User: The target is a response regulator receiver protein from Verrucomicrobiota.

Target sequence: MSAVLAQIYIIDDEASVCTAYARLIRSAKMHPQMFASVEDFLRSEFTDENACVISDIQMPGISGIELPALLLKAGHKLPVIFVTAHDTPEARELAQTAGGAAYFRKPVDSQALLDAIEWSLRGQRHS

Starting nanobody: DVQLQASGGGSVQAGGSLRLSCVASQNLTWPNMMGWYRQVPGSQRERVALIKNDDAIYAGSVEGRFTISRDNAKNSIYLQMNNLKPEDSAVYYCRAMFADSYWGQGTQVTVSS

Computed backbone of the complex, before any changes:
Amino acid sequence: MSAVLAQIYIIDDEASVCTAYARLIRSAKMHPQMFASVEDFLRSEFTDENACVISDIQMPGISGIELPALLLKAGHKLPVIFVTAHDTPEARELAQTAGGAAYFRKPVDSQALLDAIEWSLRGQRHS
Amino acid sequence: DVQLQASGGGSVQAGGSLRLSCVASQNLTWPNMMGWYRQVPGSQRERVALIKNDDAIYAGSVEGRFTISRDNAKNSIYLQMNNLKPEDSAVYYCRAMFADSYWGQGTQVTVSS
């Protein structure tokens, strides 16, 4: 029986972006799950354990920037890595205030994304 | 627009020590991860050590011998390399990951038998 793989939740309304991230995550022997919106993710059954989120900031509906606060309010401690096609000083400040685990401009360097995921997962293993 | 300036490379005999330094042009305490990577000709860059806040991770090949540290007052990170081996010979690059990936200029480390 294999151990449970790390769960990496991908939130982006562009399906091709989700597919690209999922392919990368599988290559690193982690389990990706894809969502087109923050709302769809929040309605799903997700885990806090050995998990993190990669979220686009600008999407129809709930912005990815709101996700850390929504998770905290719901009692979840799930790290959120932000990605954005629109990197501005304002977006950087919003991401910092929201408490993102990392922040990247698209297209994201594959090694940087995997390093940020690994770091986020290590932070969860604090017990 | 982040500039990284690496230094401290050189030649040393096996068993020796070196300390690499990397100075950033601005404060990188959040949301960035910083670290050291190395590359030998013909190979891809290999992660050596990363630091975020006060926590660090290391490649297995250097664990116990290398220590990454940060001095926020000087916008700097360091790599203390002890008990150096010939296989540690490489060009060492510092990196910051904040919005984009920023690389310092390489500094050569050469460890002779």

All structures and binding effects here come from computation, not measurement.

What does the binder mutation Lys52Thr do?

Expert: Lys52, in CDR2, hydrogen-bonds to the target's Ala101 backbone and rests against its Trp119. Predicted binding is essentially unchanged, so the starting design remains the reference. Threonine touches Trp119 and hydrogen-bonds to it, perhaps offsetting the lost bond.

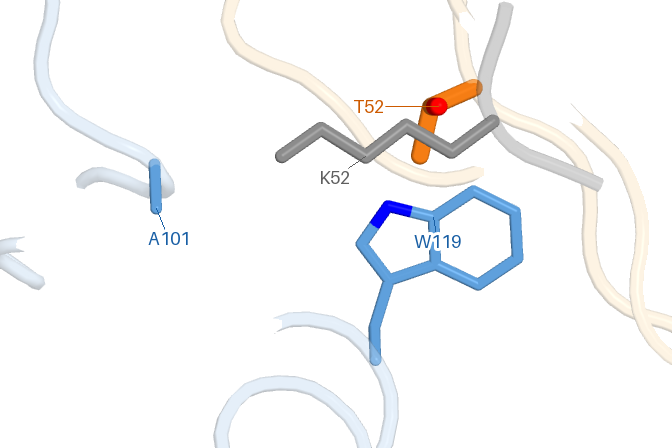
Lys52Thr beside target Ala101 and Trp119, with the old side chain gray, the new one orange and target residues blue. These views use one predicted model apiece and draw its polar contacts as dashes; only those that persist from model to model count as bonds in the text.

User: What about Met33Trp+Leu50Val+Lys52Phe?

Expert: Met33 in CDR1 touches target Asp115, Ala116 and Trp119; Leu50 in CDR2 touches Asp115 and, like Lys52, Trp119. The mutant ranks worse. Trp33 keeps only Asp115, Val50 loses steady contact, and Phe52 lacks the Ala101 bond. Thinner coverage of this target helix may be responsible.

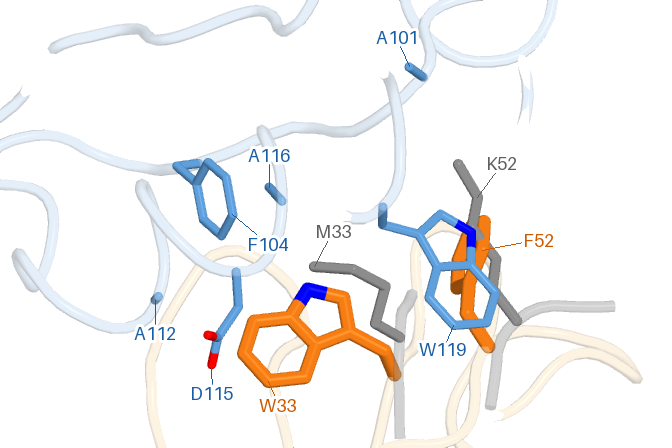
Met33Trp and Lys52Phe near target Ala101, Asp115, Ala116 and Trp119.

User: And Ala56Tyr?

Expert: Ala56 in CDR2 only grazes target Trp119 and Arg122. The mutant ranks about level with the reference. Tyrosine merely brushes Trp119, so its ring seems to add little.

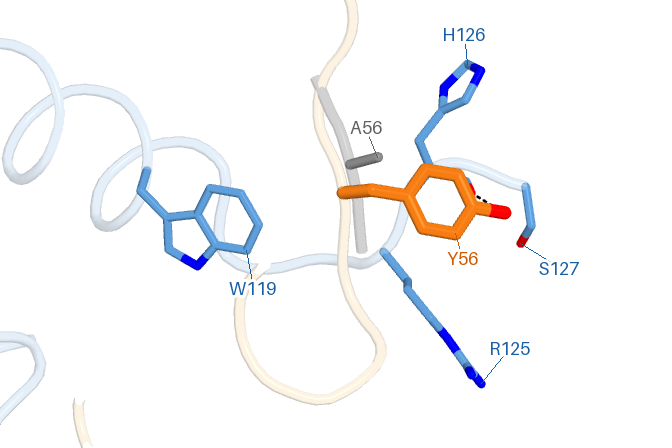
Ala56Tyr with target Trp119, Arg125 and His126.

User: How does Lys52Ser+Ala56Val+Tyr102Pro fare?

Expert: Lys52 engages target Ala101 and Trp119, Ala56 is peripheral, and Tyr102 in CDR3 has no lasting contact. This mutant underperforms in silico. Ser52 loses the Ala101 bond, and binder Ala99 loses its backbone bond to target Arg105. Proline may disturb CDR3, but its effect is not isolated.

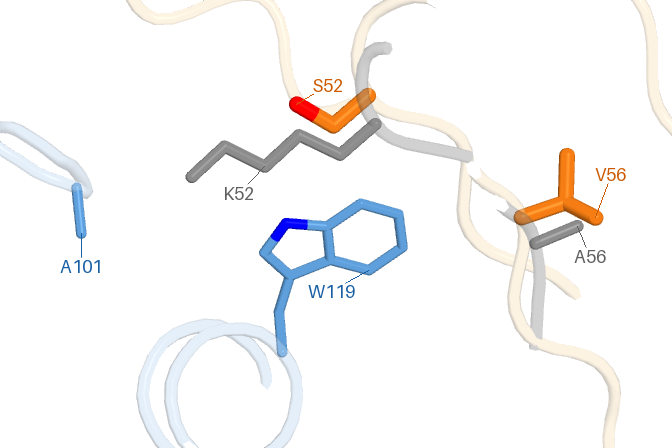
Lys52Ser and Ala56Val with target Ala101 and Trp119.

User: What happens with Met33Ile+Ile57Leu+Tyr102Trp?

Expert: Met33 lies against the target helix, Ile57 in CDR2 meets its Trp119 and Arg122, and Tyr102 has no steady partner. Predicted binding stays about the same. Ile33 retains Ala116 and Trp119, Leu57 keeps both partners, and Trp102 remains unengaged, suggesting comparable hydrophobic packing.

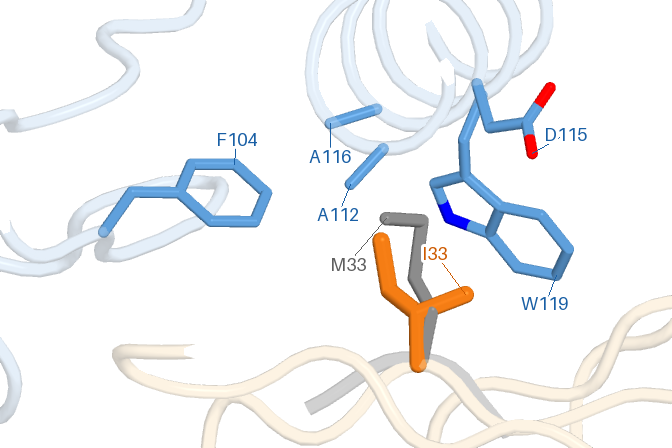
Met33Ile near target Asp115, Ala116 and Trp119.

User: And Ile57Met?

Expert: Ile57 sits against target Trp119 and Arg122. The mutant ranks far better and becomes the reference. Methionine keeps both contacts and adds target Glu118, probably because its longer, flexible chain fits further along the helix.

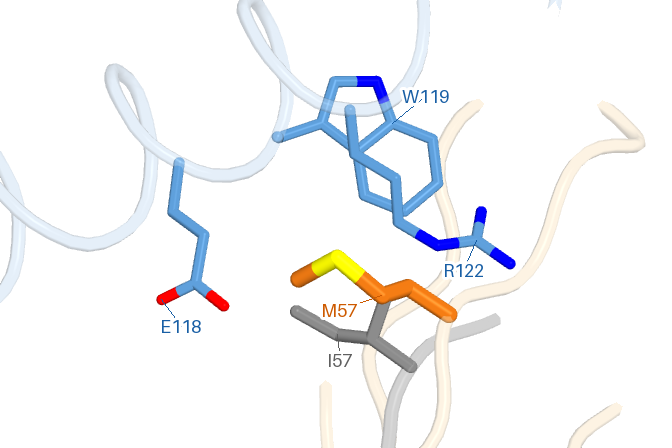
Ile57Met with target Glu118, Trp119 and Arg122.

User: With Met57 in place, what does Phe98Ile do?

Expert: Phe98 in CDR3 contacts target Arg92 and Tyr103. The ranking hardly moves. Isoleucine only skims Arg92, which suggests the aromatic contacts are dispensable.

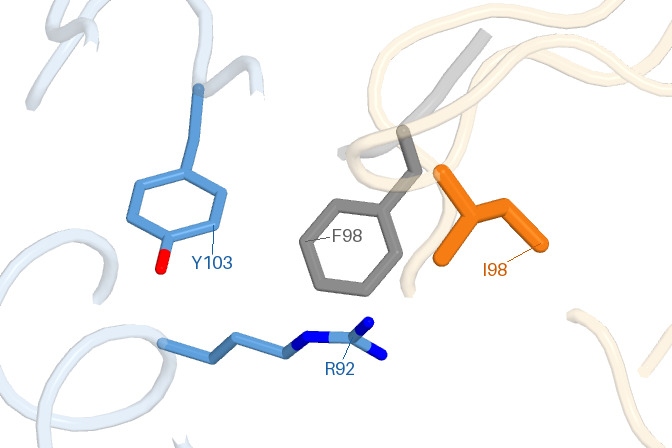
Phe98Ile beside target Arg92 and Tyr103.

User: What about Met57Asp?

Expert: Met57 spans target Glu118, Trp119 and Arg122. Predicted binding is reduced. Aspartate forms a salt bridge with Arg122 but loses Glu118. Nonpolar reach appears more valuable than that charge pair, and Glu118 may also repel the acid.

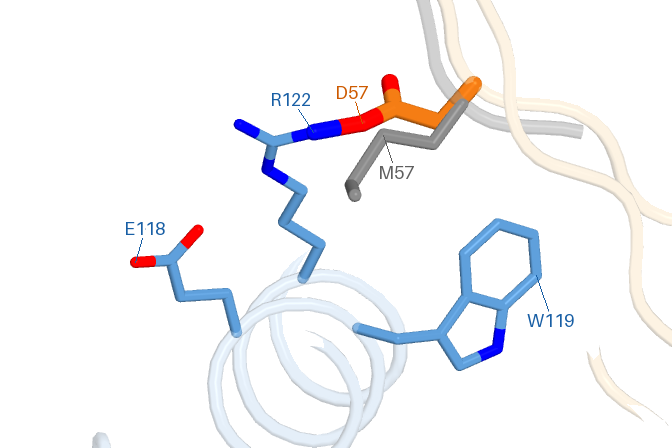
Met57Asp with target Glu118, Trp119 and Arg122.

User: And Arg95Pro?

Expert: Arg95 in CDR3 forms salt bridges with target Asp109 and Asp115. The mutant is far inferior by the score. Both bridges vanish, and binder Ala99 loses its hold on target Tyr103. Beyond removing the charge, proline probably distorts the base of the loop.

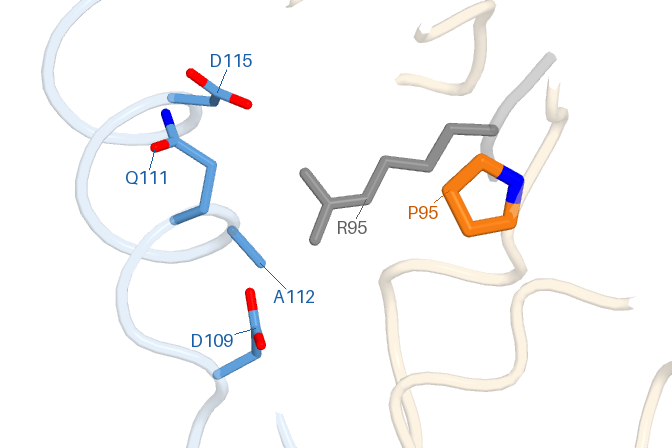
Arg95Pro near target Asp109, Ala112 and Asp115.

User: How does Trp30Asn compare?

Expert: Trp30 in CDR1 leans on target Ala95 and Gln96. Predicted binding is roughly unchanged. Asn30 only grazes Gln96, but binder Asn32 now touches target Ala102 and Phe104 and bonds to the Tyr103 backbone, possibly compensating.

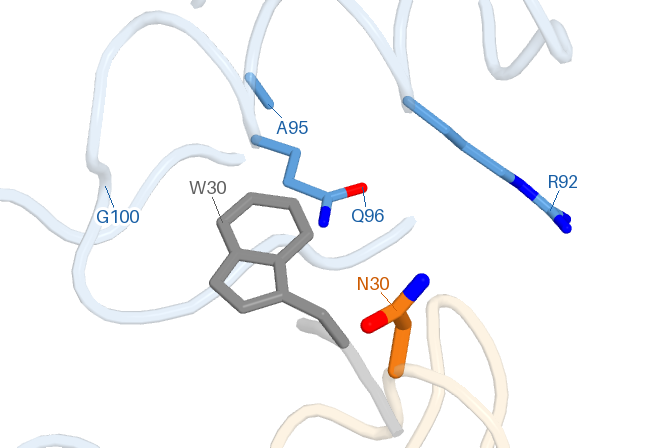
Trp30Asn beside target Ala95 and Gln96.

User: What does Lys52Leu do?

Expert: In this reference, Lys52 simply lies against target Trp119. The mutation is predicted to impair binding. Leucine touches Trp119 too, so the contacts offer no explanation. Since threonine is tolerated, the site may prefer a polar group.

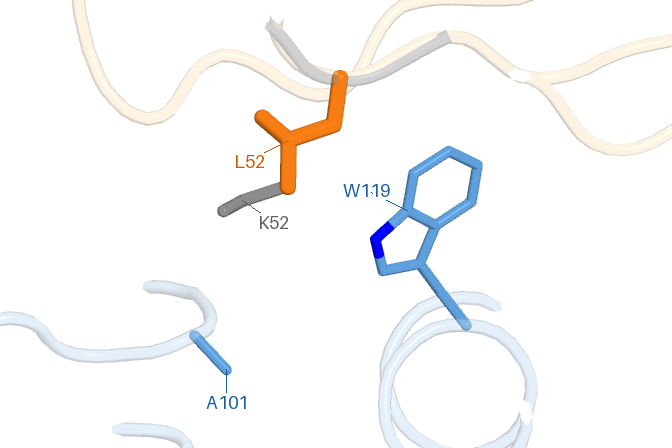
Lys52Leu with target Ala101 and Trp119.

User: And Met33Phe+Met97Leu?

Expert: Met33 contacts target Asp115, Ala116 and Trp119, while Met97 in CDR3 contacts target Ala112. The pair outperforms the reference in silico and is carried forward. Phe33 meets Ala116 and Trp119, Leu97 makes only light contacts, and the backbone of binder Arg45 bonds to target Gln111. The phenyl ring may fit well beside Trp119, though neither mutation is tested alone.

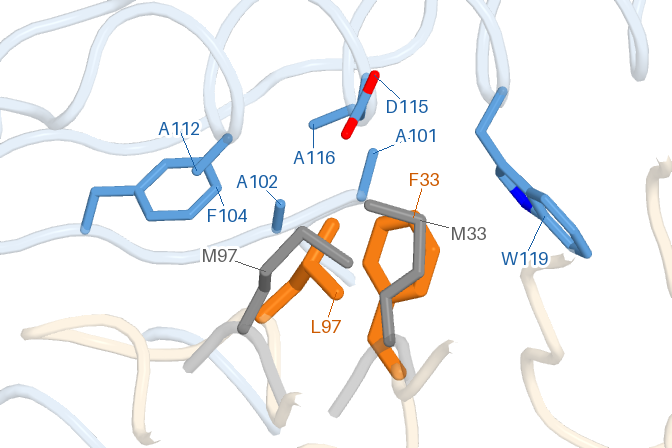
Met33Phe and Met97Leu near target Phe104, Ala112, Ala116 and Trp119.

User: From there, what about Leu97Val+Phe98Met?

Expert: Leu97 brushes target Phe104, Ala112 and Asp115; Phe98 rests on target Arg92 and Tyr103. The mutant ranks worse. Val97 sits more firmly on Phe104 and Ala112, but Met98 makes only glancing contacts. Lost backbone bonds, from binder Ala99 to Tyr103 and binder Arg45 to Gln111, may outweigh that gain.

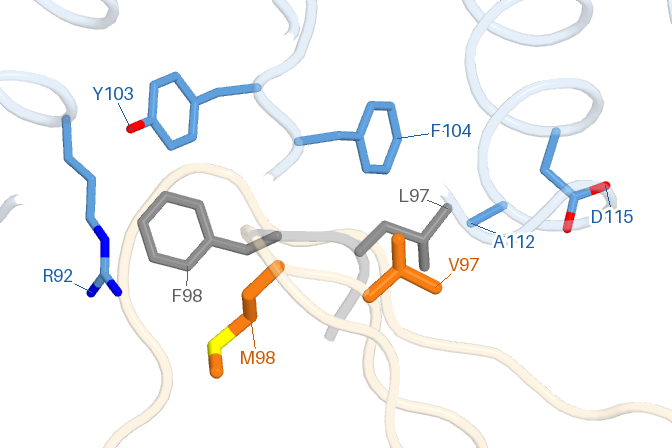
Leu97Val and Phe98Met with target Arg92, Tyr103, Phe104 and Ala112.

User: And Leu50Trp+Lys52Ile?

Expert: Both original residues touch target Trp119, and Lys52 bonds to target Ala101. Predicted binding is greatly reduced. Both replacements still reach Trp119, but the Ala101 bond disappears, as do binder contacts with target Gln111 and Glu118. Added bulk and lost polarity could each contribute.

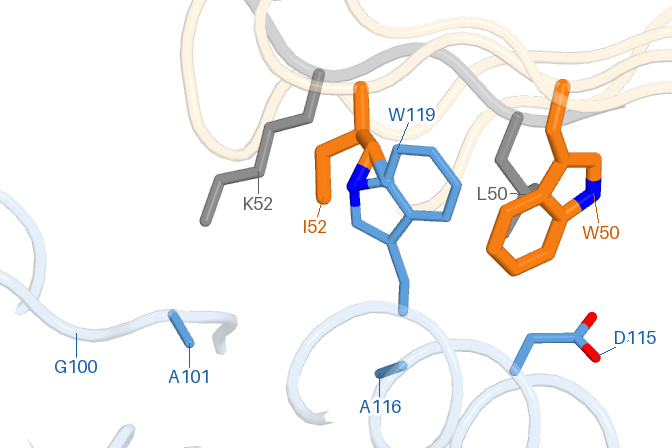
Leu50Trp and Lys52Ile near target Ala101, Asp115 and Trp119.

User: How does Leu97Ile+Phe98Ala+Ala99Pro fare?

Expert: Leu97 makes light contacts, Phe98 meets target Arg92 and Tyr103, and Ala99 pairs its backbone with the target strand at Tyr103 and Arg105. The mutant roughly ties with the reference and is not kept. Pro99, lacking an amide hydrogen, retains only the Arg105 bond. Ile97 and Ala98 settle against target Phe104, perhaps balancing the loss.

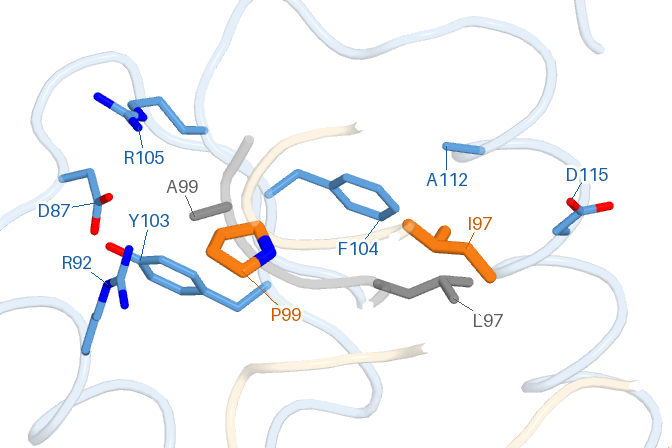
Leu97Ile and Ala99Pro with target Tyr103, Phe104, Arg105 and Ala112.

User: What about Ala56Ser+Ala99Asp+Asp100Glu?

Expert: Here Ala56's backbone bonds to target Arg122, Ala99 pairs with the strand, and Asp100 in CDR3 forms a salt bridge with target Arg105. The mutant ranks far worse. Asp99 takes over that bridge and Glu100 moves to target Pro107, while the backbone bonds at binder positions 56 and 99 disappear. Disrupted strand pairing is a plausible cause.

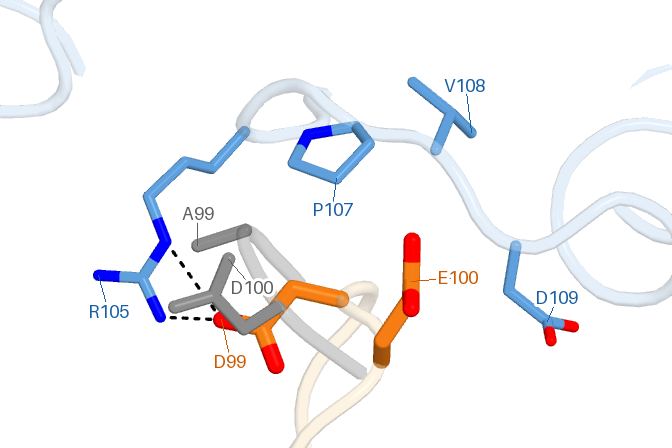
Ala99Asp and Asp100Glu near target Arg105 and Pro107, with the old binder overlaid on the new pose.

User: And Ala99Pro alone?

Expert: Ala99 makes backbone bonds to target Tyr103 and Arg105. This mutant underperforms in silico. Proline touches target Asp87, Arg92, Tyr103 and Phe104, but that apparently does not repay the lost Tyr103 bond.

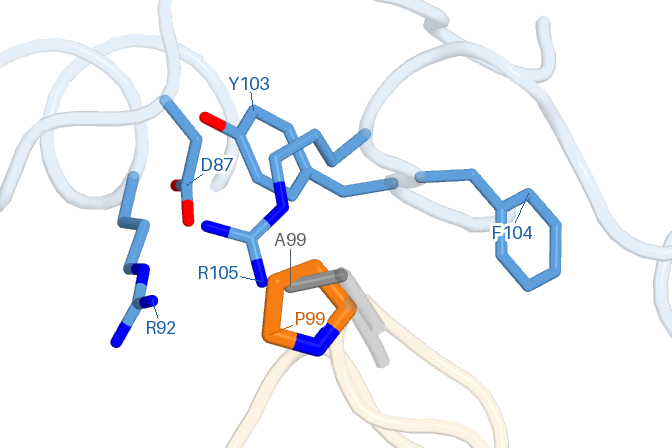
Ala99Pro with target Asp87, Arg92, Tyr103, Phe104 and Arg105.

User: What does Asn32Ala+Phe98Ala+Ala99Pro do?

Expert: Asn32 in CDR1 has no stable contact, Phe98 lies on target Arg92 and Tyr103, and Ala99 pairs with the strand. Predicted binding is improved, making this the reference. Ala32 stays unengaged, Ala98 meets target Phe104, Pro99 keeps the Arg105 bond, and binder Pro31 gains Arg92 and Tyr103. Smaller neighbors may help accommodate proline. The earlier mutant with Ala98 and Pro99 only ties, so Ala32, keeping Leu97, or both seem to matter.

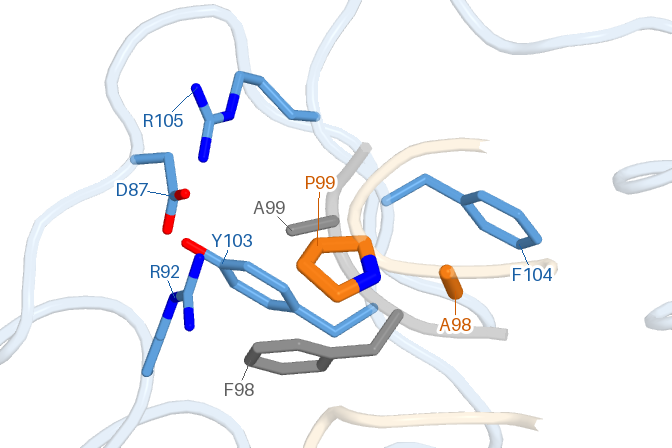
Phe98Ala and Ala99Pro beside target Arg92, Tyr103, Phe104 and Arg105.

User: And Phe33Tyr+Asp55Glu+Ala56Val?

Expert: Phe33 contacts target Ala102, Ala116 and Trp119; in CDR2, Asp55 touches Trp119 and Ala56 grazes it. The mutant is inferior by the score. All three replacements keep those partners, leaving the cause unclear. Binder Met57 does lose target Glu118, although binder Arg47 gains a salt bridge to it.

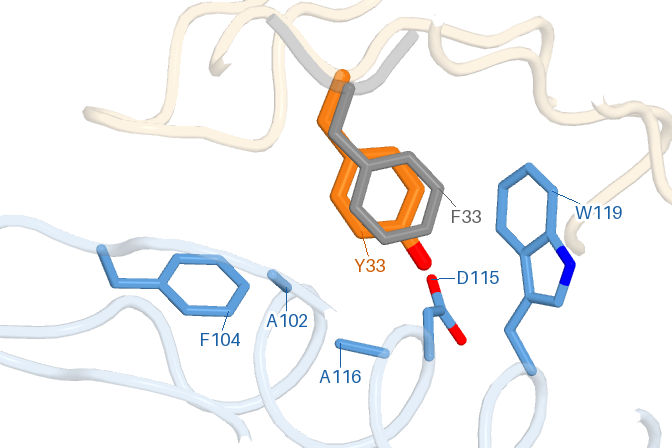
Phe33Tyr near target Ala102, Ala116 and Trp119.

User: Which design ranks best overall, and what does this target want from a binder?

Expert: The best carries Asn32Ala+Met33Phe+Ile57Met+Met97Leu+Phe98Ala+Ala99Pro. It ranks far better than the start, and its interface is predicted with confidence.

Final sequence: DVQLQASGGGSVQAGGSLRLSCVASQNLTWPAFMGWYRQVPGSQRERVALIKNDDAMYAGSVEGRFTISRDNAKNSIYLQMNNLKPEDSAVYYCRALAPDSYWGQGTQVTVSS

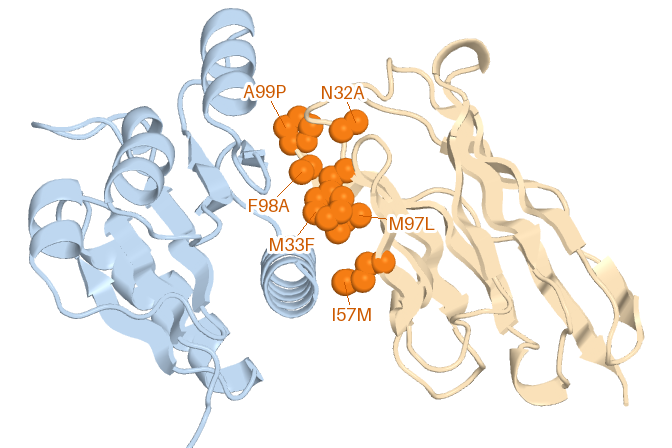
The final complex, with the target pale blue, the binder pale orange and side chains differing from the start as orange spheres.

The predictions favor hydrophobic coverage around target Trp119 by binder Phe33, Leu50 and Met57. Long, flexible methionine at 57 gives the clearest single gain, while position 52 does best with lysine or threonine.

The favored design also meets the target's acidic patch: binder Arg95 pairs with Asp109 and Asp115, and framework Arg47 and Tyr37, neither mutated here, engage Asp115. Along the target strand, Arg105 takes a backbone bond from binder position 99 and a salt bridge from Asp100. Proline at 99 is favored only in combination, with alanines at 32 and 98. Binder positions 30, 56 and 98 each tolerate a substantial change.

The predictions argue against aspartate at 57, leucine at 52, proline at 95 and proline alone at 99. They also disfavor combinations that put bulky hydrophobic residues at both 50 and 52 or undo CDR3's pairing with the target strand.